Reading a nanobody interface with an ArsR/SmtB transcription factor

The target, an ArsR/SmtB family transcription factor from Fibrella forsythiae (possibly one domain of it): MPYQPTSTFEQAAYLLKGIAHPLRMQILKLLEQTPGLSVTDLMDRLQAEQSLVSHHLTRMRRKGLVVAEREGKNAYYSLSDQRFVTIIDLILDSRQLKALLGKAARGLAT

The starting binder, a 113-residue nanobody: EVQLVESGGGVVQPGGSLRLSCVASRIDIGSKVMAWYRQTPGNQRDWLATIISDKKKIYADSVKGRFTVSRDNAKNTVYLQMNSLRPEDTALYYCRDASSDYWGQGTLVTVSS

The predicted pose of the binder on its target:
Amino acid sequence: MPYQPTSTFEQAAYLLKGIAHPLRMQILKLLEQTPGLSVTDLMDRLQAEQSLVSHHLTRMRRKGLVVAEREGKNAYYSLSDQRFVTIIDLILDSRQLKALLGKAARGLAT
Amino acid sequence: EVQLVESGGGVVQPGGSLRLSCVASRIDIGSKVMAWYRQTPGNQRDWLATIISDKKKIYADSVKGRFTVSRDNAKNTVYLQMNSLRPEDTALYYCRDASSDYWGQGTLVTVSS
């Protein structure tokens, strides 16, 4: 059975789950910088395999996080809403994330 | 090594026009998604236009109807035709291969009354 959120917060959580993956966050940031990227463009920027990038793009498109336009044999992707990147940027700028990164860096140095 | 050289910038009055050029070496721009950006001091680079093919181009709302991206594959050159220029179009303009994170030096456009 597909998930069918019934409340405002359930629907919001469903959408946030679509963003909550490192590769998806990177895809959204790249599409903010340059709308109209193909799977191949994203593979090259992310140094990731086509099947993995395509898998995430398919799920992100289904949740309305990205839109796809066809040109020839390829699909070209753009953000549906800039606010999805705004959420990511707020987290990236948070003291909580900076603290976690500081802890991880000290662990790697040992 | 890939080089992208932007040119065609200058000083122009409001309502004027300029055509920017981006000459590429070591890549075939005809096989690439190419894009134009601009940057004002103290701000991030703003995306302006993407050319996917001669028939498929995408524009930022702020320039739609005024700017046109195009390319000449024989000259390995991407163009940005800028019409109806406004003072807020004053910026340093860059082109880029969308698959790369390389940035050139850009070309300066000044629109002043």
């Amino acid at each position: 059975m597909p998930y069918q959120p019934t409340s405002t917060f359930e629907q919001a959580a469903y959408l946030l789950k679509g963003i909550a993956h490192p590769l998806r966050m990177q895809i959204l940031k790249l599409l903010e910088q340059t709308p109209g990227l193909s799977v191949t463009d994203l593979m090259d920027r992310l140094q990731a395999e086509q099947s993995l990038v395509s898998h995430h793009l398919t799920r992100m498109r289904r949740k309305g996080l990205v839109v796809a336009e066809r040109e020839g044999k390829n699909a070209y992707y753009s953000l549906s809403d800039q606010r999805f990147v705004t959420i990511i940027d707020l987290i990236l700028d948070s003291r909580q994330l900076k603290a976690l990164l500081g802890k991880a860096a000290r662990g790697l140095a040992t | 090594e890939v080089q992208l050289v932007e040119s065609g910038g200058g000083v122009v009055q409001p309502g004027g026009s300029l055509r920017l050029s981006c000459v590429a070496s070591r890549i075939d721009i005809g096989s690439k998604v190419m894009a134009w950006y601009r940057q004002t001091p103290g701000n991030q680079r703003d995306w302006l236009a993407t050319i996917i093919s001669d028939k498929k181009k995408i524009y930022a709302d702020s320039v739609k109807g005024r700017f046109t991206v195009s390319r000449d594959n024989a000259k390995n050159t991407v163009y940005l035709q800028m019409n109806s220029l406004r003072p807020e179009d004053t910026a340093l303009y860059y082109c880029r291969d969308a698959s790369s994170d390389y940035w050139g030096q850009g070309t300066l456009v000044t629109v002043s009354s």

The site spans target Q33, D41, D44 and R45 in helices, T34, P35, G36, L37 and Q47 in loops, and E69, E71, Y76 and S78 in strands. At the start, the nanobody's CDR3 faces the helical residues and its CDR2 reaches the strands and P35. V33 of CDR1 rests against target D41 and Y76, while framework Y37 and W47 meet the target's Q33 to P35 stretch.

Numbering runs sequentially along each chain, with no antibody scheme. All structures and outcomes here are computed, not measured. Each round makes one swap in the binder and compares it with the incumbent, the best design so far.

1. D101R, in CDR3, raises predicted affinity. The aspartate only grazes target R45, whereas the arginine hydrogen bonds to that residue's backbone, and binder Y37 loses its packing against target Q33. The new bond may help, as may removing a negative charge from a loop that faces target D41 and D44. The swap is carried forward.

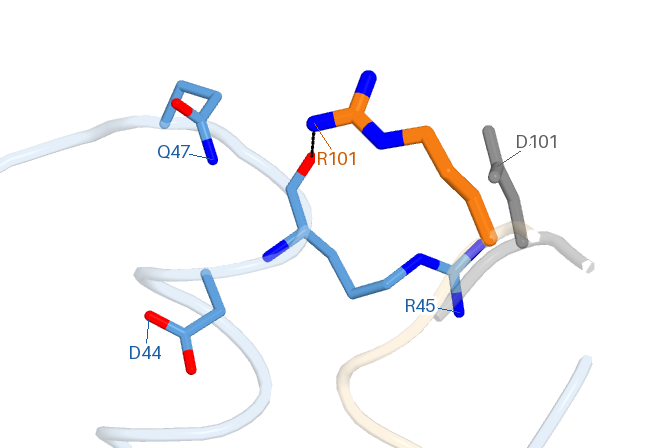
D101R beside target D44, R45 and Q47, with the old side chain in gray, the new one in orange and target residues in blue. Here and below, any dashes link polar atoms that lie close in one sampled model; the text counts only contacts that most of the models share.

2. A98G, also in CDR3, outperforms the incumbent in silico and is kept. Alanine lightly brushes target T34, L37, D41 and R45, and glycine still brushes all but T34. Binder D97 also stops sitting close to the like charge of target D41. Glycine's small size and flexibility may let the loop settle in a way that eases this repulsion.

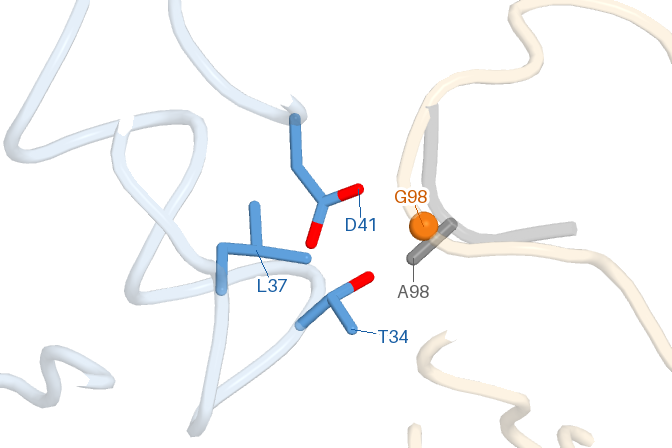
A98G with target T34, L37 and D41.

3. With S99R, predicted affinity is lower. This CDR3 serine now lies against target D44, and arginine both packs and forms salt bridges with D41 and D44. The charge pairing looks attractive, so the contacts alone don't explain the drop. Perhaps fitting a long side chain here costs more than the salt bridges return.

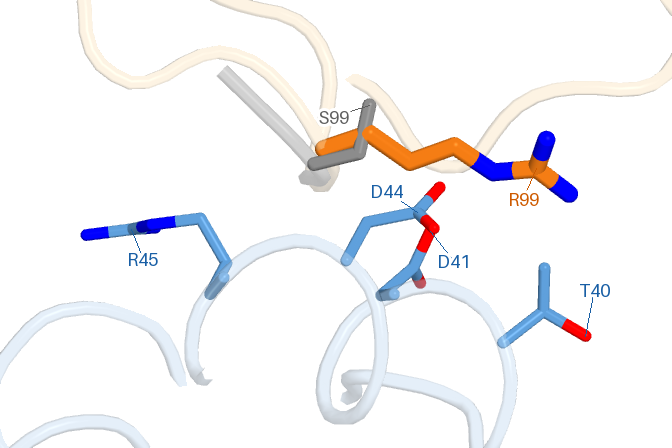
S99R with target T40, D41, D44 and R45.

4. S99K underperforms by a wide margin in silico. Lysine offers the target's aspartates a positive charge too, but where serine sat against D44, this variant has no reliable placement on the target. Opposite charge is evidently not enough at this position.

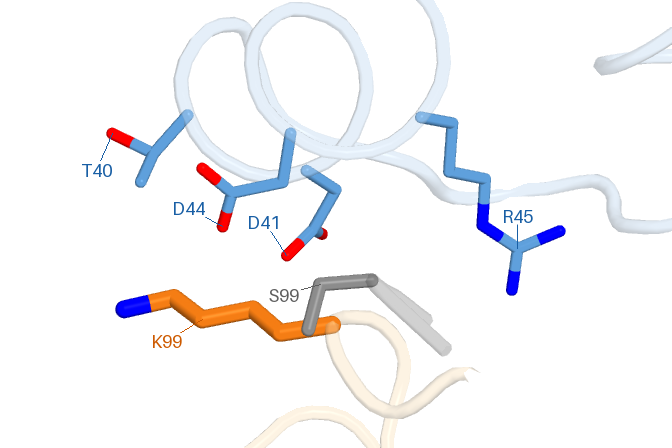
S99K with target T40, D41, D44 and R45.

5. Predicted affinity falls sharply with S99V. Valine replaces the hydroxyl-bearing side chain next to target D44 with a branched, greasy one, and the modelled complex becomes uncertain. Valine is short, so length cannot be the whole problem; branching or lost polarity may matter too.

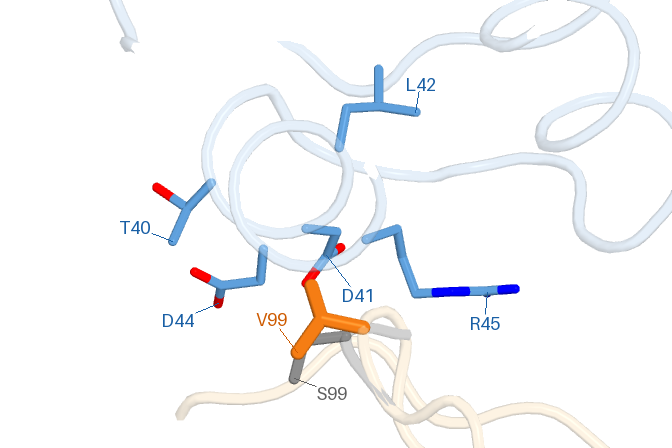
S99V laid onto the incumbent's pose, with target T40, D41, L42, D44 and R45.

6. R96K, at the base of CDR3, gives much lower predicted affinity. The arginine hydrogen bonds to target Q33, despite lying near the like charge of target R45. Lysine keeps the charge, yet yields no dependable binding arrangement. That suggests the position relies on arginine's reach and its broad hydrogen-bonding tip.

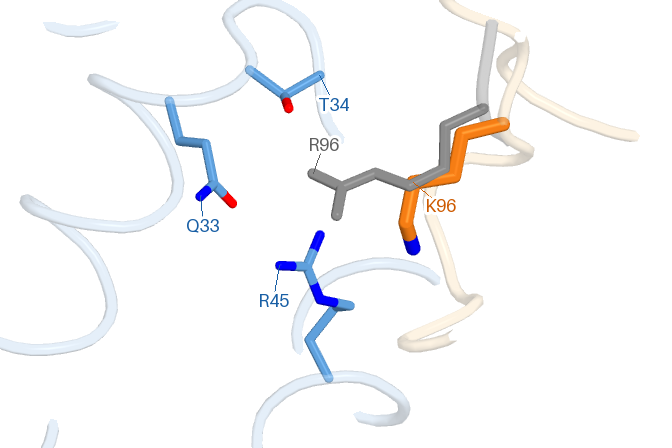
R96K with target Q33, T34 and R45.

7. G98K falls far behind the incumbent in silico. Glycine skims target L37, D41 and R45, while the lysine variant cannot be placed with confidence. Since even alanine does less well than glycine, there is probably little room here for a long side chain.

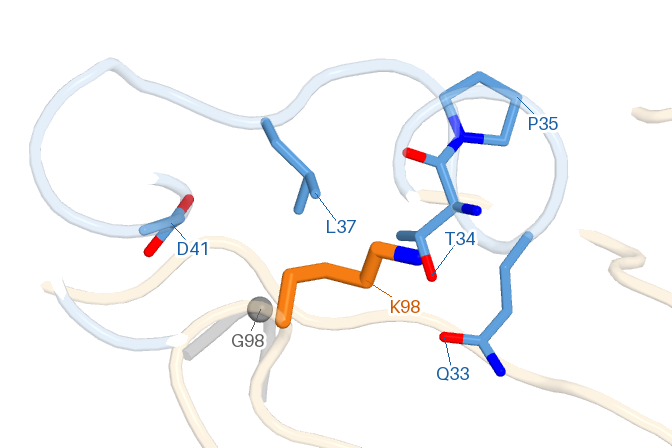
G98K laid onto the incumbent's pose, with target Q33, T34, P35, L37 and D41.

8. For S99D, predicted affinity is far lower. Serine's contact with target D44 gives way to an unresolved interface. An aspartate would probably be repelled by target D41 and D44, but positive and neutral replacements also lose, so charge can be only part of the reason.

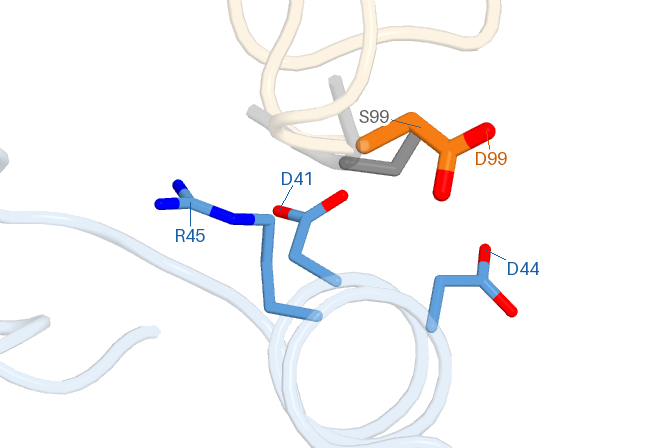
S99D laid onto the incumbent's pose, with target D41, D44 and R45.

9. I58R, in CDR2, underperforms heavily in silico. Isoleucine makes only glancing contact with target P35, G36 and S78, and with arginine the docking becomes unreliable. A long, charged side chain may suit this uncharged patch less well than isoleucine's shape does.

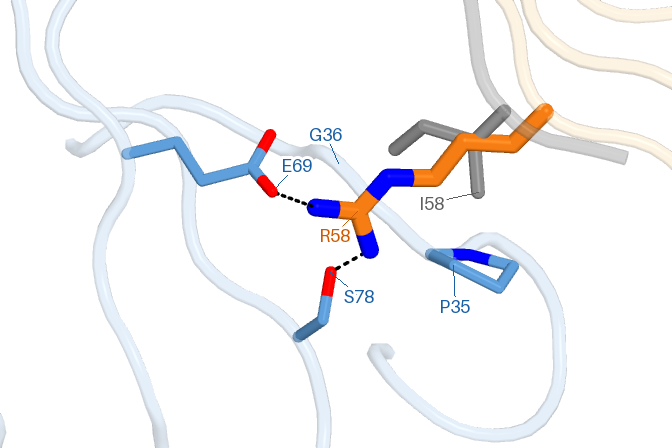
I58R with target P35, G36, E69 and S78.

10. S53Y sends predicted affinity far down. This CDR2 serine sits against target E71 and hydrogen bonds to it. Tyrosine also has a hydroxyl, but carries it at the far end of a large ring, probably out of position for the same bond. The variant has no well-defined pose.

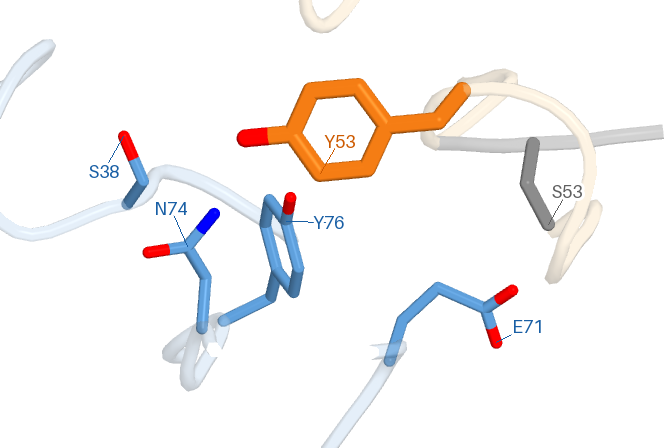
S53Y laid onto the incumbent's pose, with target S38, E71, N74 and Y76.

11. S100Y, in CDR3, also has much lower predicted affinity. The serine's contact with target R45 is light here, though in the starting design its backbone hydrogen bonds to that residue. Tyrosine leaves the complex in doubt, possibly because its ring keeps the loop from lying close to the target.

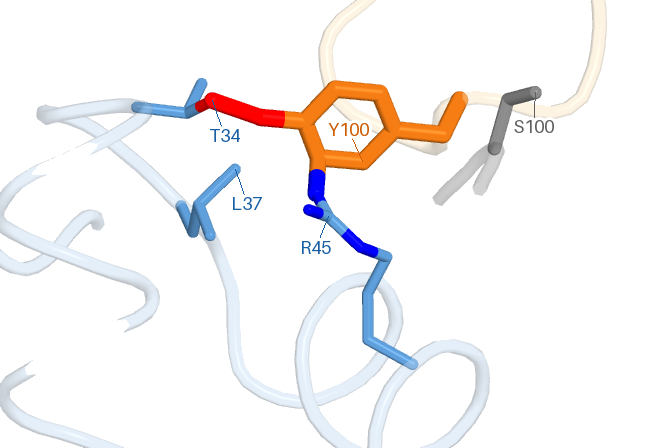
S100Y with target T34, L37 and R45.

12. R101S leaves predicted affinity about the same, and the incumbent stays. In this comparison arginine rests against target R45 and Q47, while serine merely grazes R45. Those extra contacts seem to add little, which suggests that the gain in round 1 came largely from removing the aspartate.

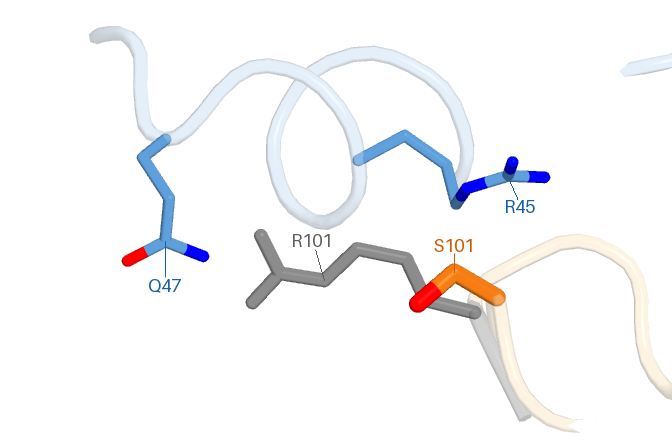
R101S with target R45 and Q47.

13. I58V underperforms markedly in silico. Valine is just one carbon smaller than the isoleucine that brushes target P35, G36 and S78, yet no trustworthy pose emerges. Such light contacts don't explain so large a loss. With arginine losing too, isoleucine's exact shape may matter, perhaps in supporting CDR2.

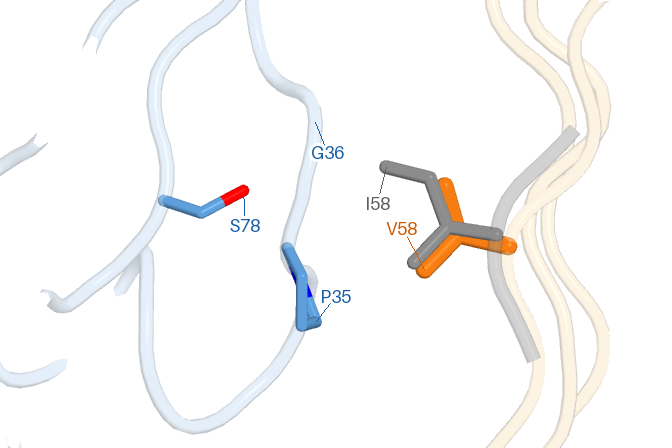
I58V with target P35, G36 and S78.

14. With A35D, in CDR1, predicted affinity drops steeply. Alanine just reaches target T34, and the aspartate variant has no settled position on the target. A larger, charged group is plausibly hard to accommodate where a methyl group sat.

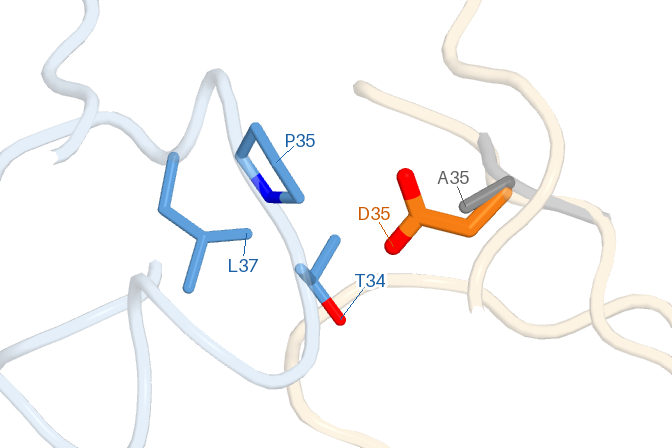
A35D laid onto the incumbent's pose, with target T34, P35 and L37.

15. K56L, in CDR2, has higher predicted affinity and becomes the incumbent. Lysine lies against target E69 and forms a salt bridge with it, whereas leucine only skims E69 and E71. Meanwhile binder I52 gains packing against target G36. The salt bridge is apparently dispensable, and leucine may let CDR2 seat more closely on the target loop.

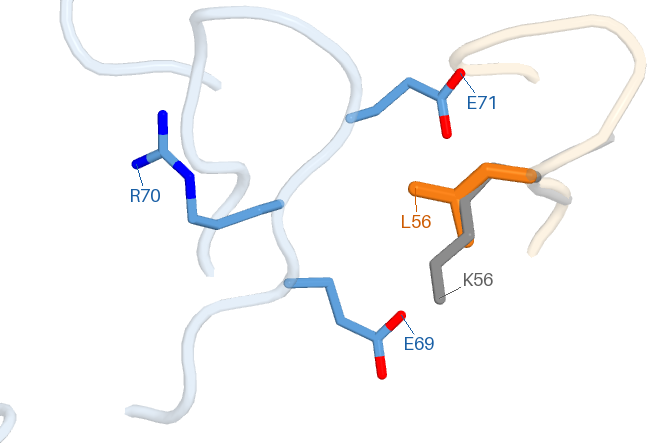
K56L with target E69, R70 and E71.

16. S99L trails the new incumbent by a long way in silico. Leucine brings greasy bulk to the spot where serine meets target D44, and the binding mode becomes uncertain. Positive, negative and hydrophobic replacements have all lost here, which points to a need for a very small, neutral, polar side chain.

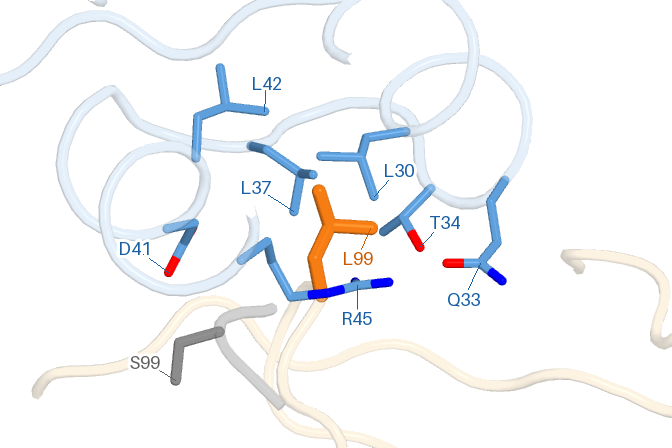
S99L laid onto the incumbent's pose, with target L30, Q33, T34, L37, D41, L42 and R45.

17. Predicted affinity is much lower with A35G. Alanine's faint contact with target T34 disappears, and glycine makes no consistent contact of its own. The backbone of binder G98 gains a hydrogen bond to target R45, but binder V33 loses its packing with target D41, and binder R96 its bond to target Q33. Taken with A35D, this suggests that the methyl group is the right size to keep neighboring residues in position.

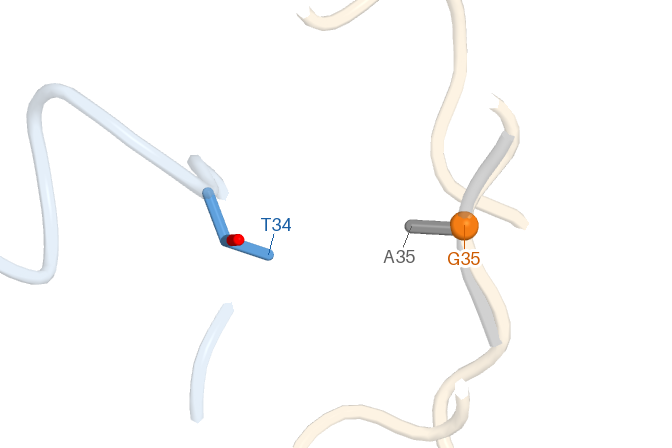
A35G with target T34.

18. T50A, in CDR2, substantially underperforms in silico. Threonine hydrogen bonds to the backbone of target P35, and alanine has no hydroxyl with which to do so. The variant's placement is unreliable, consistent with that bond helping to anchor the binder on the loop.

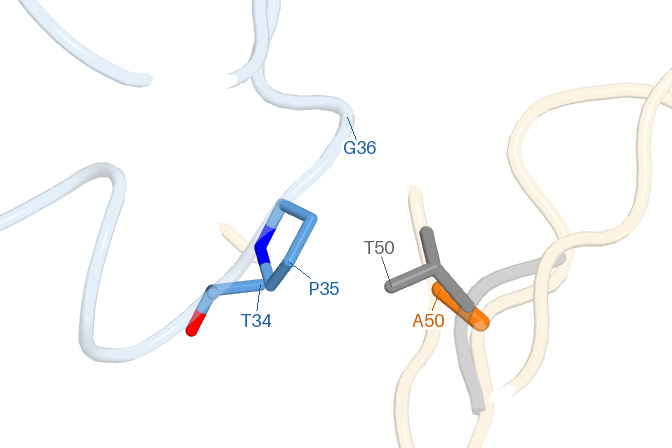
T50A laid onto the incumbent's pose, with target T34, P35 and G36.

19. G98P lowers predicted affinity. Glycine only brushes target L37, D41 and R45, while proline presses against T34 and L37 and makes a backbone hydrogen bond to R45. Binder W47 gains contact with target T34, and binder S99 with target D41. However, binder V33 loses its packing with D41, binder S100 loses its backbone bond to R45, and binder R101 comes near R45's like charge. Proline seems to rearrange CDR3 at a net cost, in keeping with glycine's lead over alanine and lysine.

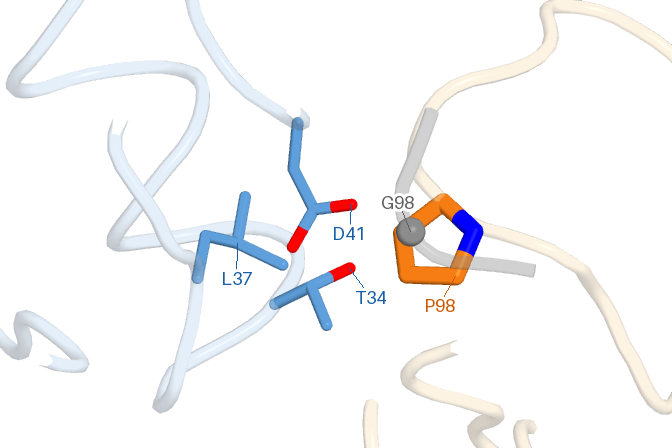
G98P with target T34, L37 and D41.

The best design overall carries K56L+A98G+D101R. Its modelled interface is confident, and its predicted affinity is far higher than that of the starting nanobody.

Its sequence: EVQLVESGGGVVQPGGSLRLSCVASRIDIGSKVMAWYRQTPGNQRDWLATIISDKLKIYADSVKGRFTVSRDNAKNTVYLQMNSLRPEDTALYYCRDGSSRYWGQGTLVTVSS

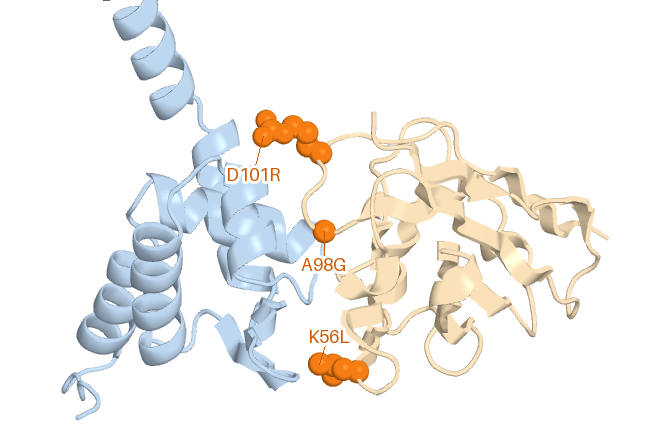
The whole final complex, with the target in pale blue, the binder in pale orange and the side chains that differ from the start as orange spheres.

So what does this target want? Along its Q33 to G36 stretch, the predictions favor precise hydrogen bonds, from binder R96 to target Q33 and from binder T50 to the backbone of target P35. Lysine cannot stand in for that arginine, nor alanine for that threonine. At the strands, they favor a small hydroxyl side chain at binder 53 for target E71, and leucine over lysine at binder 56. Binder V33, Y37, W47 and I52 supply further contacts, with target D41, Y76, T34, P35, G36 and E71, though none of these binder residues is varied.

Against the helix bearing target D41, D44 and R45, the predictions favor a slim CDR3: glycine at 98, serine at 99 and 100, and either arginine or serine in place of aspartate at 101. They also favor keeping binder A35 and I58, which matter more than their light contacts suggest. The things to avoid are bulk at binder 53 and 98 to 100, proline at 98, aspartate at 35, 99 or 101, and positive charges at 98 or 99 added just because the target's surface is acidic.